The starting design is a 65-residue helical minibinder that rests mainly by its second helix against a DUF2383 domain-containing protein from Siphonobacter, or possibly one domain of it. Every structure here is predicted, and every binding outcome is computed from those structures rather than measured.

Target sequence: MGTTAPNELRVLVQSLSQLVRAARECQSKYAHLSHEAKMPRLRQRLSRMNVENECLADELHRYTRQYGIQEEEETEVVVASPAMDWDEELDGCESGTVSILNAFESVMEHRCLTAFPELYKTLTKRREYMSENLSWLRNIRTTALA

Starting binder sequence: MSIYELFQKFYQNPEIMELFMMRHGLNPDAFEKMIEELIKTVTDPKEREFFEKFLKKFRRLYLGN

Predicted structure:
Amino acid sequence: MGTTAPNELRVLVQSLSQLVRAARECQSKYAHLSHEAKMPRLRQRLSRMNVENECLADELHRYTRQYGIQEEEETEVVVASPAMDWDEELDGCESGTVSILNAFESVMEHRCLTAFPELYKTLTKRREYMSENLSWLRNIRTTALA
Amino acid sequence: MSIYELFQKFYQNPEIMELFMMRHGLNPDAFEKMIEELIKTVTDPKEREFFEKFLKKFRRLYLGN
């Protein structure tokens, strides 16, 4: 009989909620950039990263709803800058992806995850996607913008 | 990094090329002309062969040729 104390579950859900918020913020950045990218391959890549962050947020949000108190989601609309600065915008995406990976680290430290094997599997898979995204961001910034 | 090495990265990862183009305000027509001028200055036959292959692919994918 696996027993997860209510306090342990609440702390896990708080950590998951932080990860969901980080993913939604980063999703917003990719959505903006995908609309501003005028060339097809870059737009497609940024759109894929938008979807990956959306899926991450959506999948984990289902767990936070299922096991936690429903959070009212505050929508802060990020107003698009009239002048596009790709250096600045991609720096924001890189910083956001680092924040996501740090949030993954916090979530993955919870011992009670052993009681949630499907969640653990999802977290492991999605963390790998975010690690790949970070590598791509660093590569293109070093190569194209340096 | 040499121009040859840079264009090898563009060939392998068109997303990099596209970001470079947008960062520098280069539309496809302007980039084509830049490549044509670059080819005129290349002396190494191996590099010239690569840039001509690059230009052919670029025209096909971005200029409809």

Along binder helix 2, E15 forms a salt bridge with the target's R45 and a hydrogen bond with W136, while E18 hydrogen-bonds to the target backbone at R41 and L42. Binder L19 fills a hydrophobic patch, M22 lies against the target's A37–M39 loop, and R23 pairs with the target's D87. Each variant edits the incumbent, the best design so far.

Is M22K a gain, a loss or a wash? A large predicted loss. The binder's methionine lies against the target's A37, K38, M39, L42 and W86, but with lysine the model cannot place the binder reliably. A positive charge is probably unwelcome beside these mostly nonpolar groups and the target's own K38.

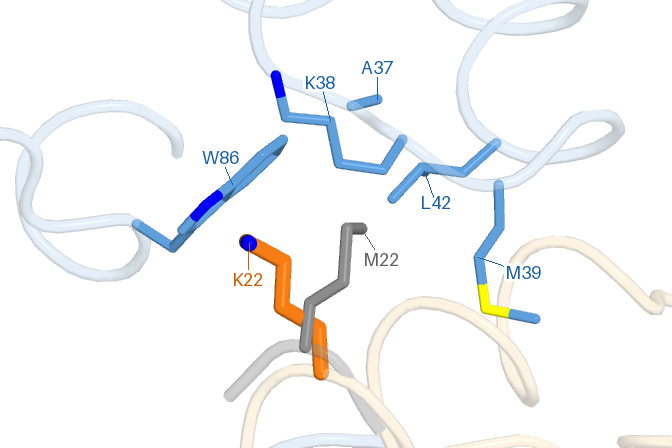
M22K beside target A37, K38, M39, L42 and W86, with the old side chain gray, the new one orange and target residues blue. Throughout, dashed lines are the polar contacts of just the one model drawn; only those that persist from model to model count as bonds in the text.

How does M22Y stack up against the incumbent? Behind it in predicted binding. Tyrosine keeps the target's M39 and W86 but loses A37, K38 and L42. Contacts appear elsewhere with target N139 and A144, while binder L19 slips off target L90. The rigid ring seems to fit the loop less well than flexible methionine.

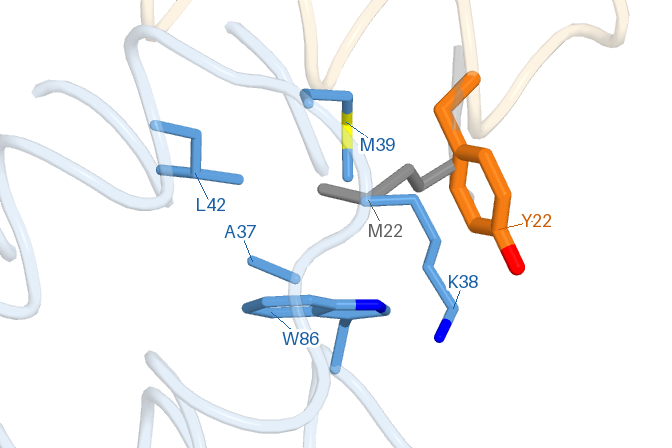
M22Y with target A37, K38, M39, L42 and W86.

Is E15A+M22R worth making? Probably not, as binding is predicted to fall sharply, with no dependable docking. Alanine removes the side chain that bonds to target R45 and W136, and arginine brings a positive charge to the site where lysine fared badly. Either could be responsible.

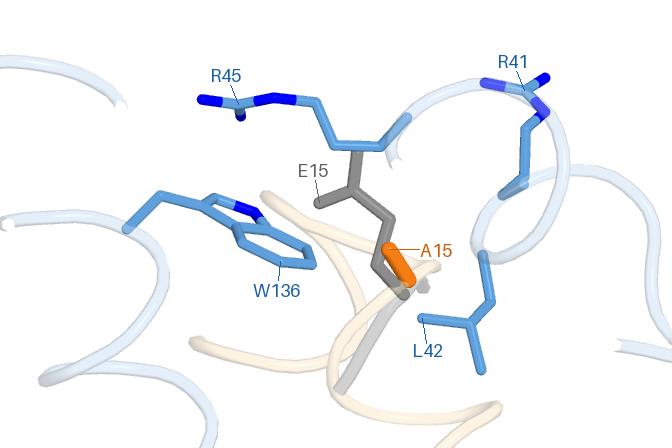
E15A with target R41, L42, R45 and W136.

How does L6Y+E18W alter recognition of the target? Predicted recognition worsens greatly, and the binder's position becomes uncertain. L6, in binder helix 1, only grazes target T143, whereas E18 bonds to the target backbone in a way tryptophan could hardly copy. That makes E18W the likelier cause, though the pair cannot be separated.

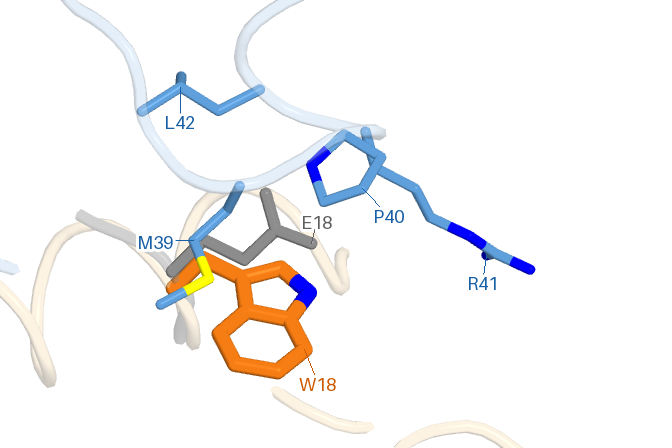
E18W with target M39, P40, R41 and L42.

Would you expect P14L+F20Y to help the binder engage the target? Yes, a large gain is predicted. Both positions are in binder helix 2. Leucine settles against the target's R41, which proline only brushes, while tyrosine, like phenylalanine, makes glancing contact with target A144. Leucine may offer a better surface for the arginine's aliphatic stem, but neither edit is tried alone, so neither earns sole credit. Both carry forward into the new incumbent.

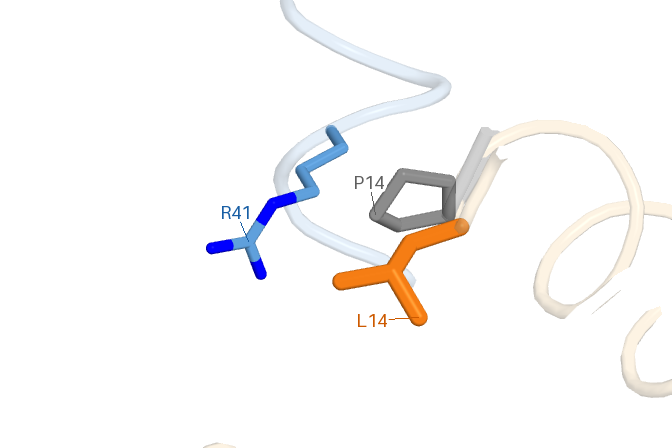
P14L beside target R41.

In terms of binding, is E18N+L61Q an improvement or a regression? A large predicted regression, with no trustworthy placement of the binder. Asparagine is shorter than glutamate and uncharged, so it may fail to hold the target backbone at R41 and L42. L61, in binder helix 4, has only a light touch on target R41, but its edit could contribute too.

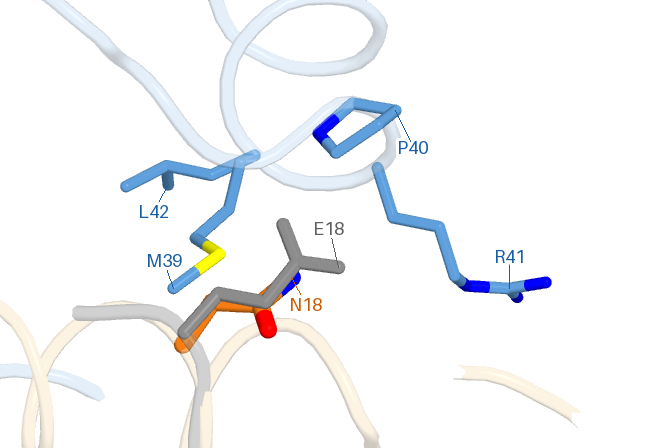
E18N with target M39, P40, R41 and L42.

Does L61P come out as a gain, a loss or a wash? A predicted loss. Proline gives up leucine's faint contact with target R41, and binder Y62 leaves target M39 for R41 and a hydrogen bond to Q44. Even a new salt bridge from binder E18 to target R41 does not compensate. Proline lacks a backbone NH and may distort the end of helix 4.

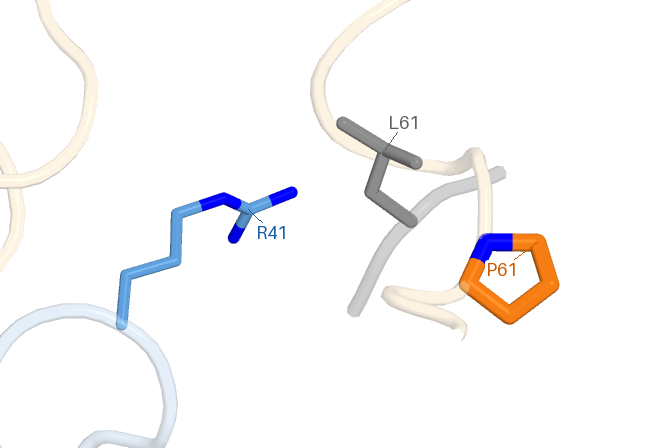
L61P near target R41.

Where does N13L stand against the incumbent? Behind it, by prediction. In the binder loop before helix 2, asparagine skims target N139, while leucine skims R45 and W136 as well without settling against any of them. These contacts do not explain the drop, though asparagine may better suit the turn into the helix.

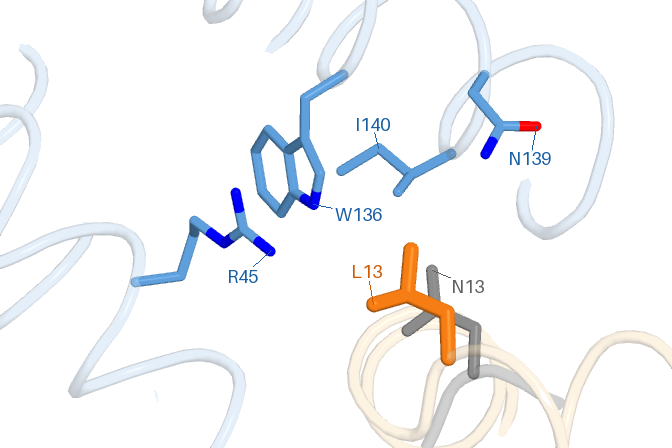
N13L with target R45, W136, N139 and I140.

Is V42T+N65Q worth adopting? Not for binding, where essentially no change is expected. Both binder positions lie in loops and have no lasting contact with the target before or after, so these conservative edits have little to act on. The incumbent stays.

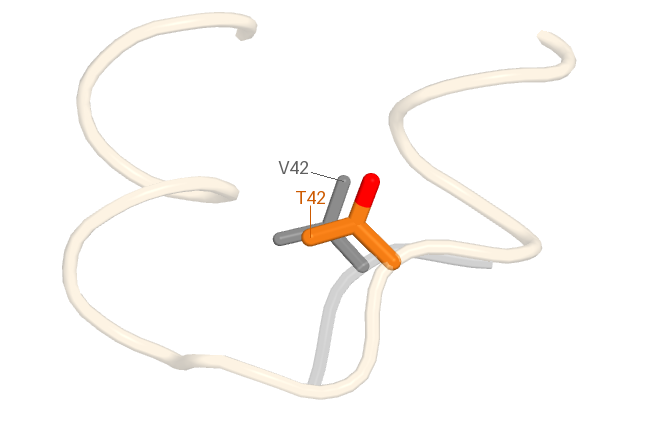
V42T, with no target residue close enough to be drawn.

What does R23M do to recognition? Predicted recognition is about the same. The binder loses its salt bridge to target D87, but methionine keeps contact with L145 and adds W86. Nonpolar contact may offset the lost charge pair, or the pair may contribute little. The incumbent keeps R23.

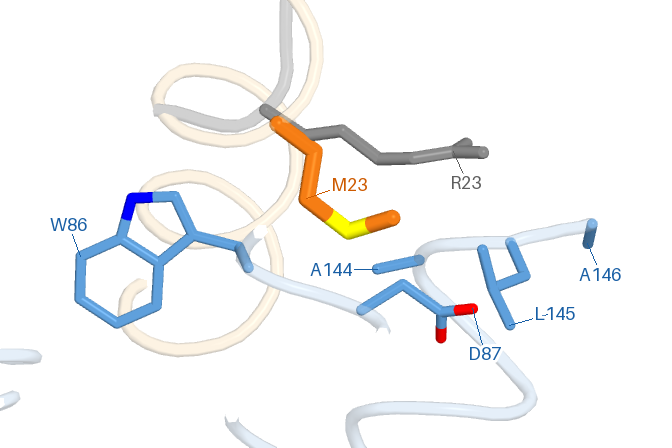
R23M with target W86, D87, A144 and L145.

Should E18L help engagement? No, it is predicted to hinder it severely, leaving no convincing bound arrangement. Glutamate lies against target M39 and R41 and bonds to the backbone of R41 and L42, while leucine's side chain cannot hydrogen-bond at all. This lone edit shows that a change at position 18 is enough to upset the modelled interface.

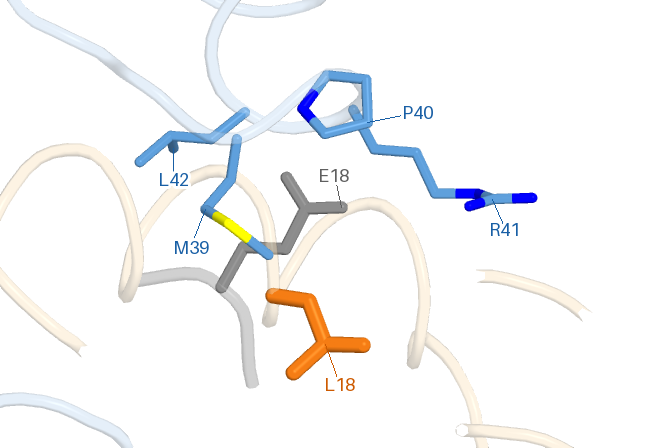
E18L, laid onto the earlier design's pose, with target M39, P40, R41 and L42.

Is L19Q an improvement or a regression? A regression in predicted binding. The binder's leucine nestles among target L42, W86, L90, I140 and A144. Glutamine keeps I140 and hydrogen-bonds to W86 but loses the rest, and binder E15 loses some contact with target R45. A polar amide appears to be a poor filling for this hydrophobic patch.

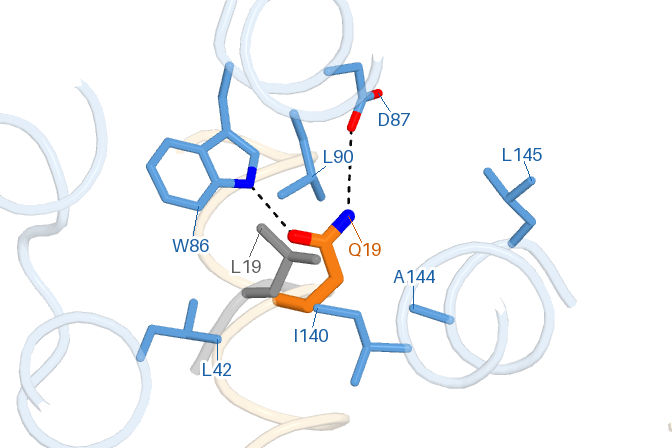
L19Q among target L42, W86, L90, I140 and A144.

Gain, loss or wash for E15N? A large predicted loss. Asparagine still touches target R41 and W136 and finds a hydrogen bond to the backbone of L42, but the salt bridge to R45 and the hydrogen bond to W136 are gone. Glutamate's charge and reach both seem to matter at this arginine-rich spot.

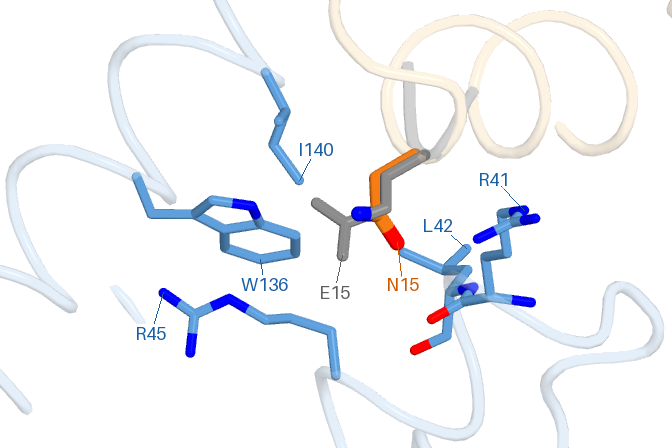
E15N with target R41, L42, R45 and W136.

How does M22E compare with the incumbent? Ahead of it in predicted binding. Glutamate keeps methionine's contacts with target A37, K38, M39 and W86 and adds hydrogen bonds to the backbone of K38 and M39, although binder R23 sits less closely against target D87. The loop apparently offers backbone NH groups that a carboxylate can accept bonds from, which would also fit lysine's poor showing. M22E joins P14L and F20Y in the incumbent.

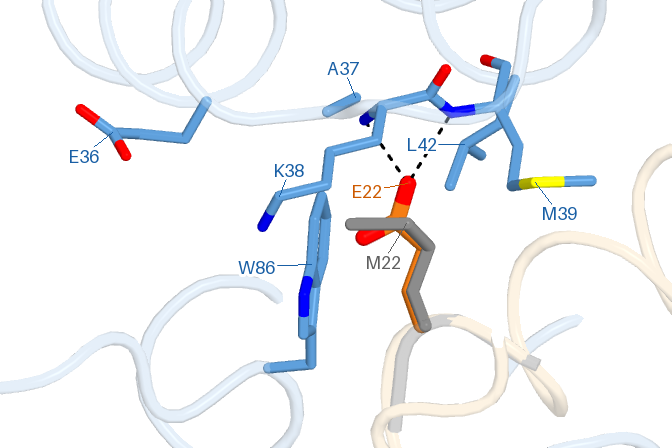
M22E with target A37, K38, M39 and W86.

Is E18S worth making? Probably not, since a steep fall in binding is predicted. Serine retains only target M39, losing P40, R41 and the backbone hydrogen bonds. Binder E15 also loses target R41, and binder Y62 loses target P40. Polarity alone seems insufficient here without glutamate's length and charge.

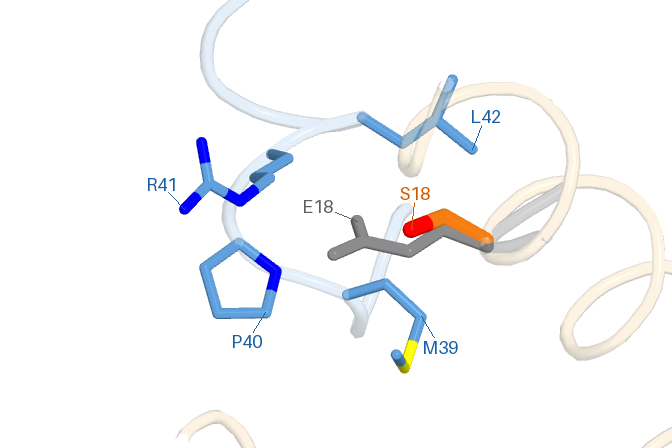
E18S with target M39, P40, R41 and L42.

How does L6I+E22L change recognition? It worsens in the prediction. Leucine 22 touches target A37, M39 and W86 but loses K38 and the backbone hydrogen bonds. Isoleucine 6 loses a marginal contact with target T143, binder K9 leaves T143 too, and binder I16 shifts from target T143 and A144 to I140. The missing hydrogen bonds are a plausible cause, but L6I may share the blame.

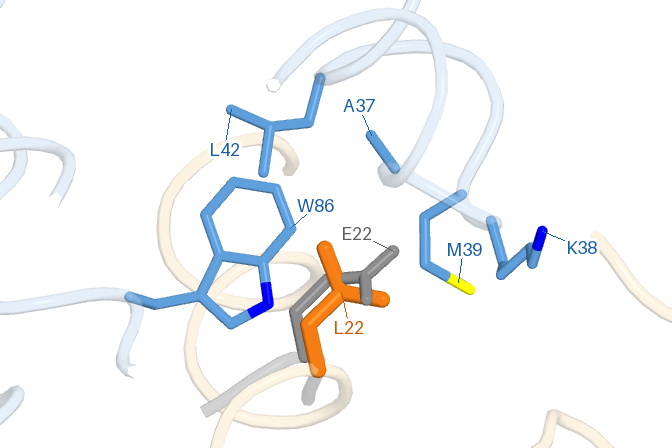
E22L with target A37, K38, M39, L42 and W86.

Would E22F help the binder engage? No, it is predicted to hinder engagement greatly. Phenylalanine touches target K38 and W86 but gives up A37, M39 and the bonds to the loop backbone. Binder I16 gains target I140, but binder E18 loses target P40, and binder L19 and R23 lose interactions with target L145. As with tyrosine, a ring here seems to unsettle other parts of the interface.

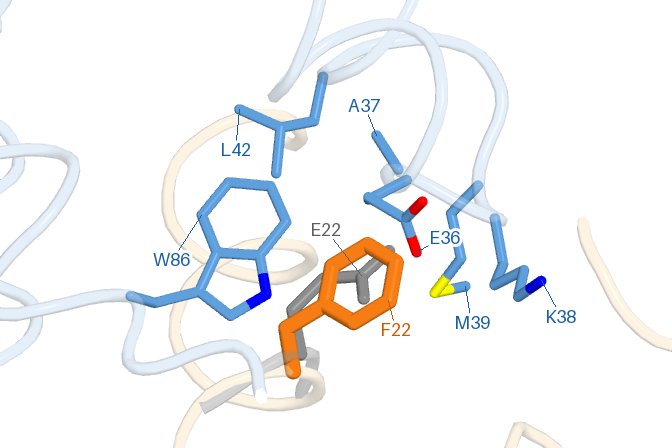
E22F with target A37, K38, M39, L42 and W86.

The best design overall carries P14L+F20Y+M22E. It is predicted to bind far better than the starting design, and its interface is modelled with confidence.

Final binder sequence: MSIYELFQKFYQNLEIMELYMERHGLNPDAFEKMIEELIKTVTDPKEREFFEKFLKKFRRLYLGN

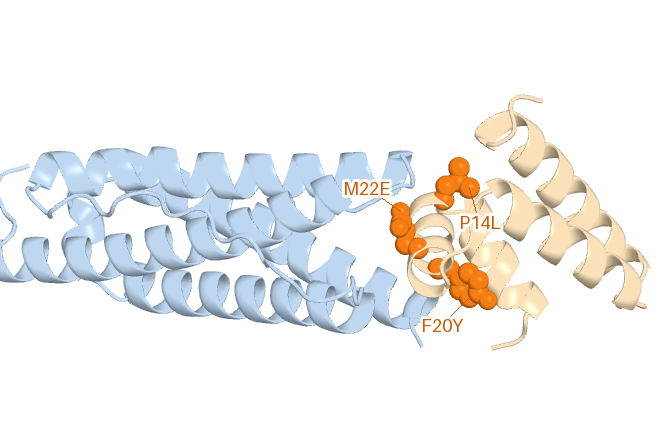
The whole final complex, with the target pale blue, the binder pale orange and side chains that differ from the start as orange spheres.

The predictions favor a binder whose second helix presents glutamates around a hydrophobic anchor. E15 pairs with the target's R45 and bonds to W136, E18 holds the target backbone at R41 and L42, and E22 holds it at K38 and M39. Binder position 19 is best served by a nonpolar side chain such as leucine, filling the patch around target L42, W86, L90 and I140. Binder L14, against target R41, and Y20 are favored as a pair. Binder position 23 accepts arginine or methionine, and positions 42 and 65 tolerate conservative edits.

The predictions argue against shortening or neutralizing the glutamates at binder positions 15 and 18, placing a positive charge or an aromatic ring at 22, and putting a polar amide at 19. They also disfavor leucine at 13 and proline at 61. Above all, they favor side chains with the charge and reach to meet this target's arginines and exposed backbone, with its hydrophobic patch kept filled.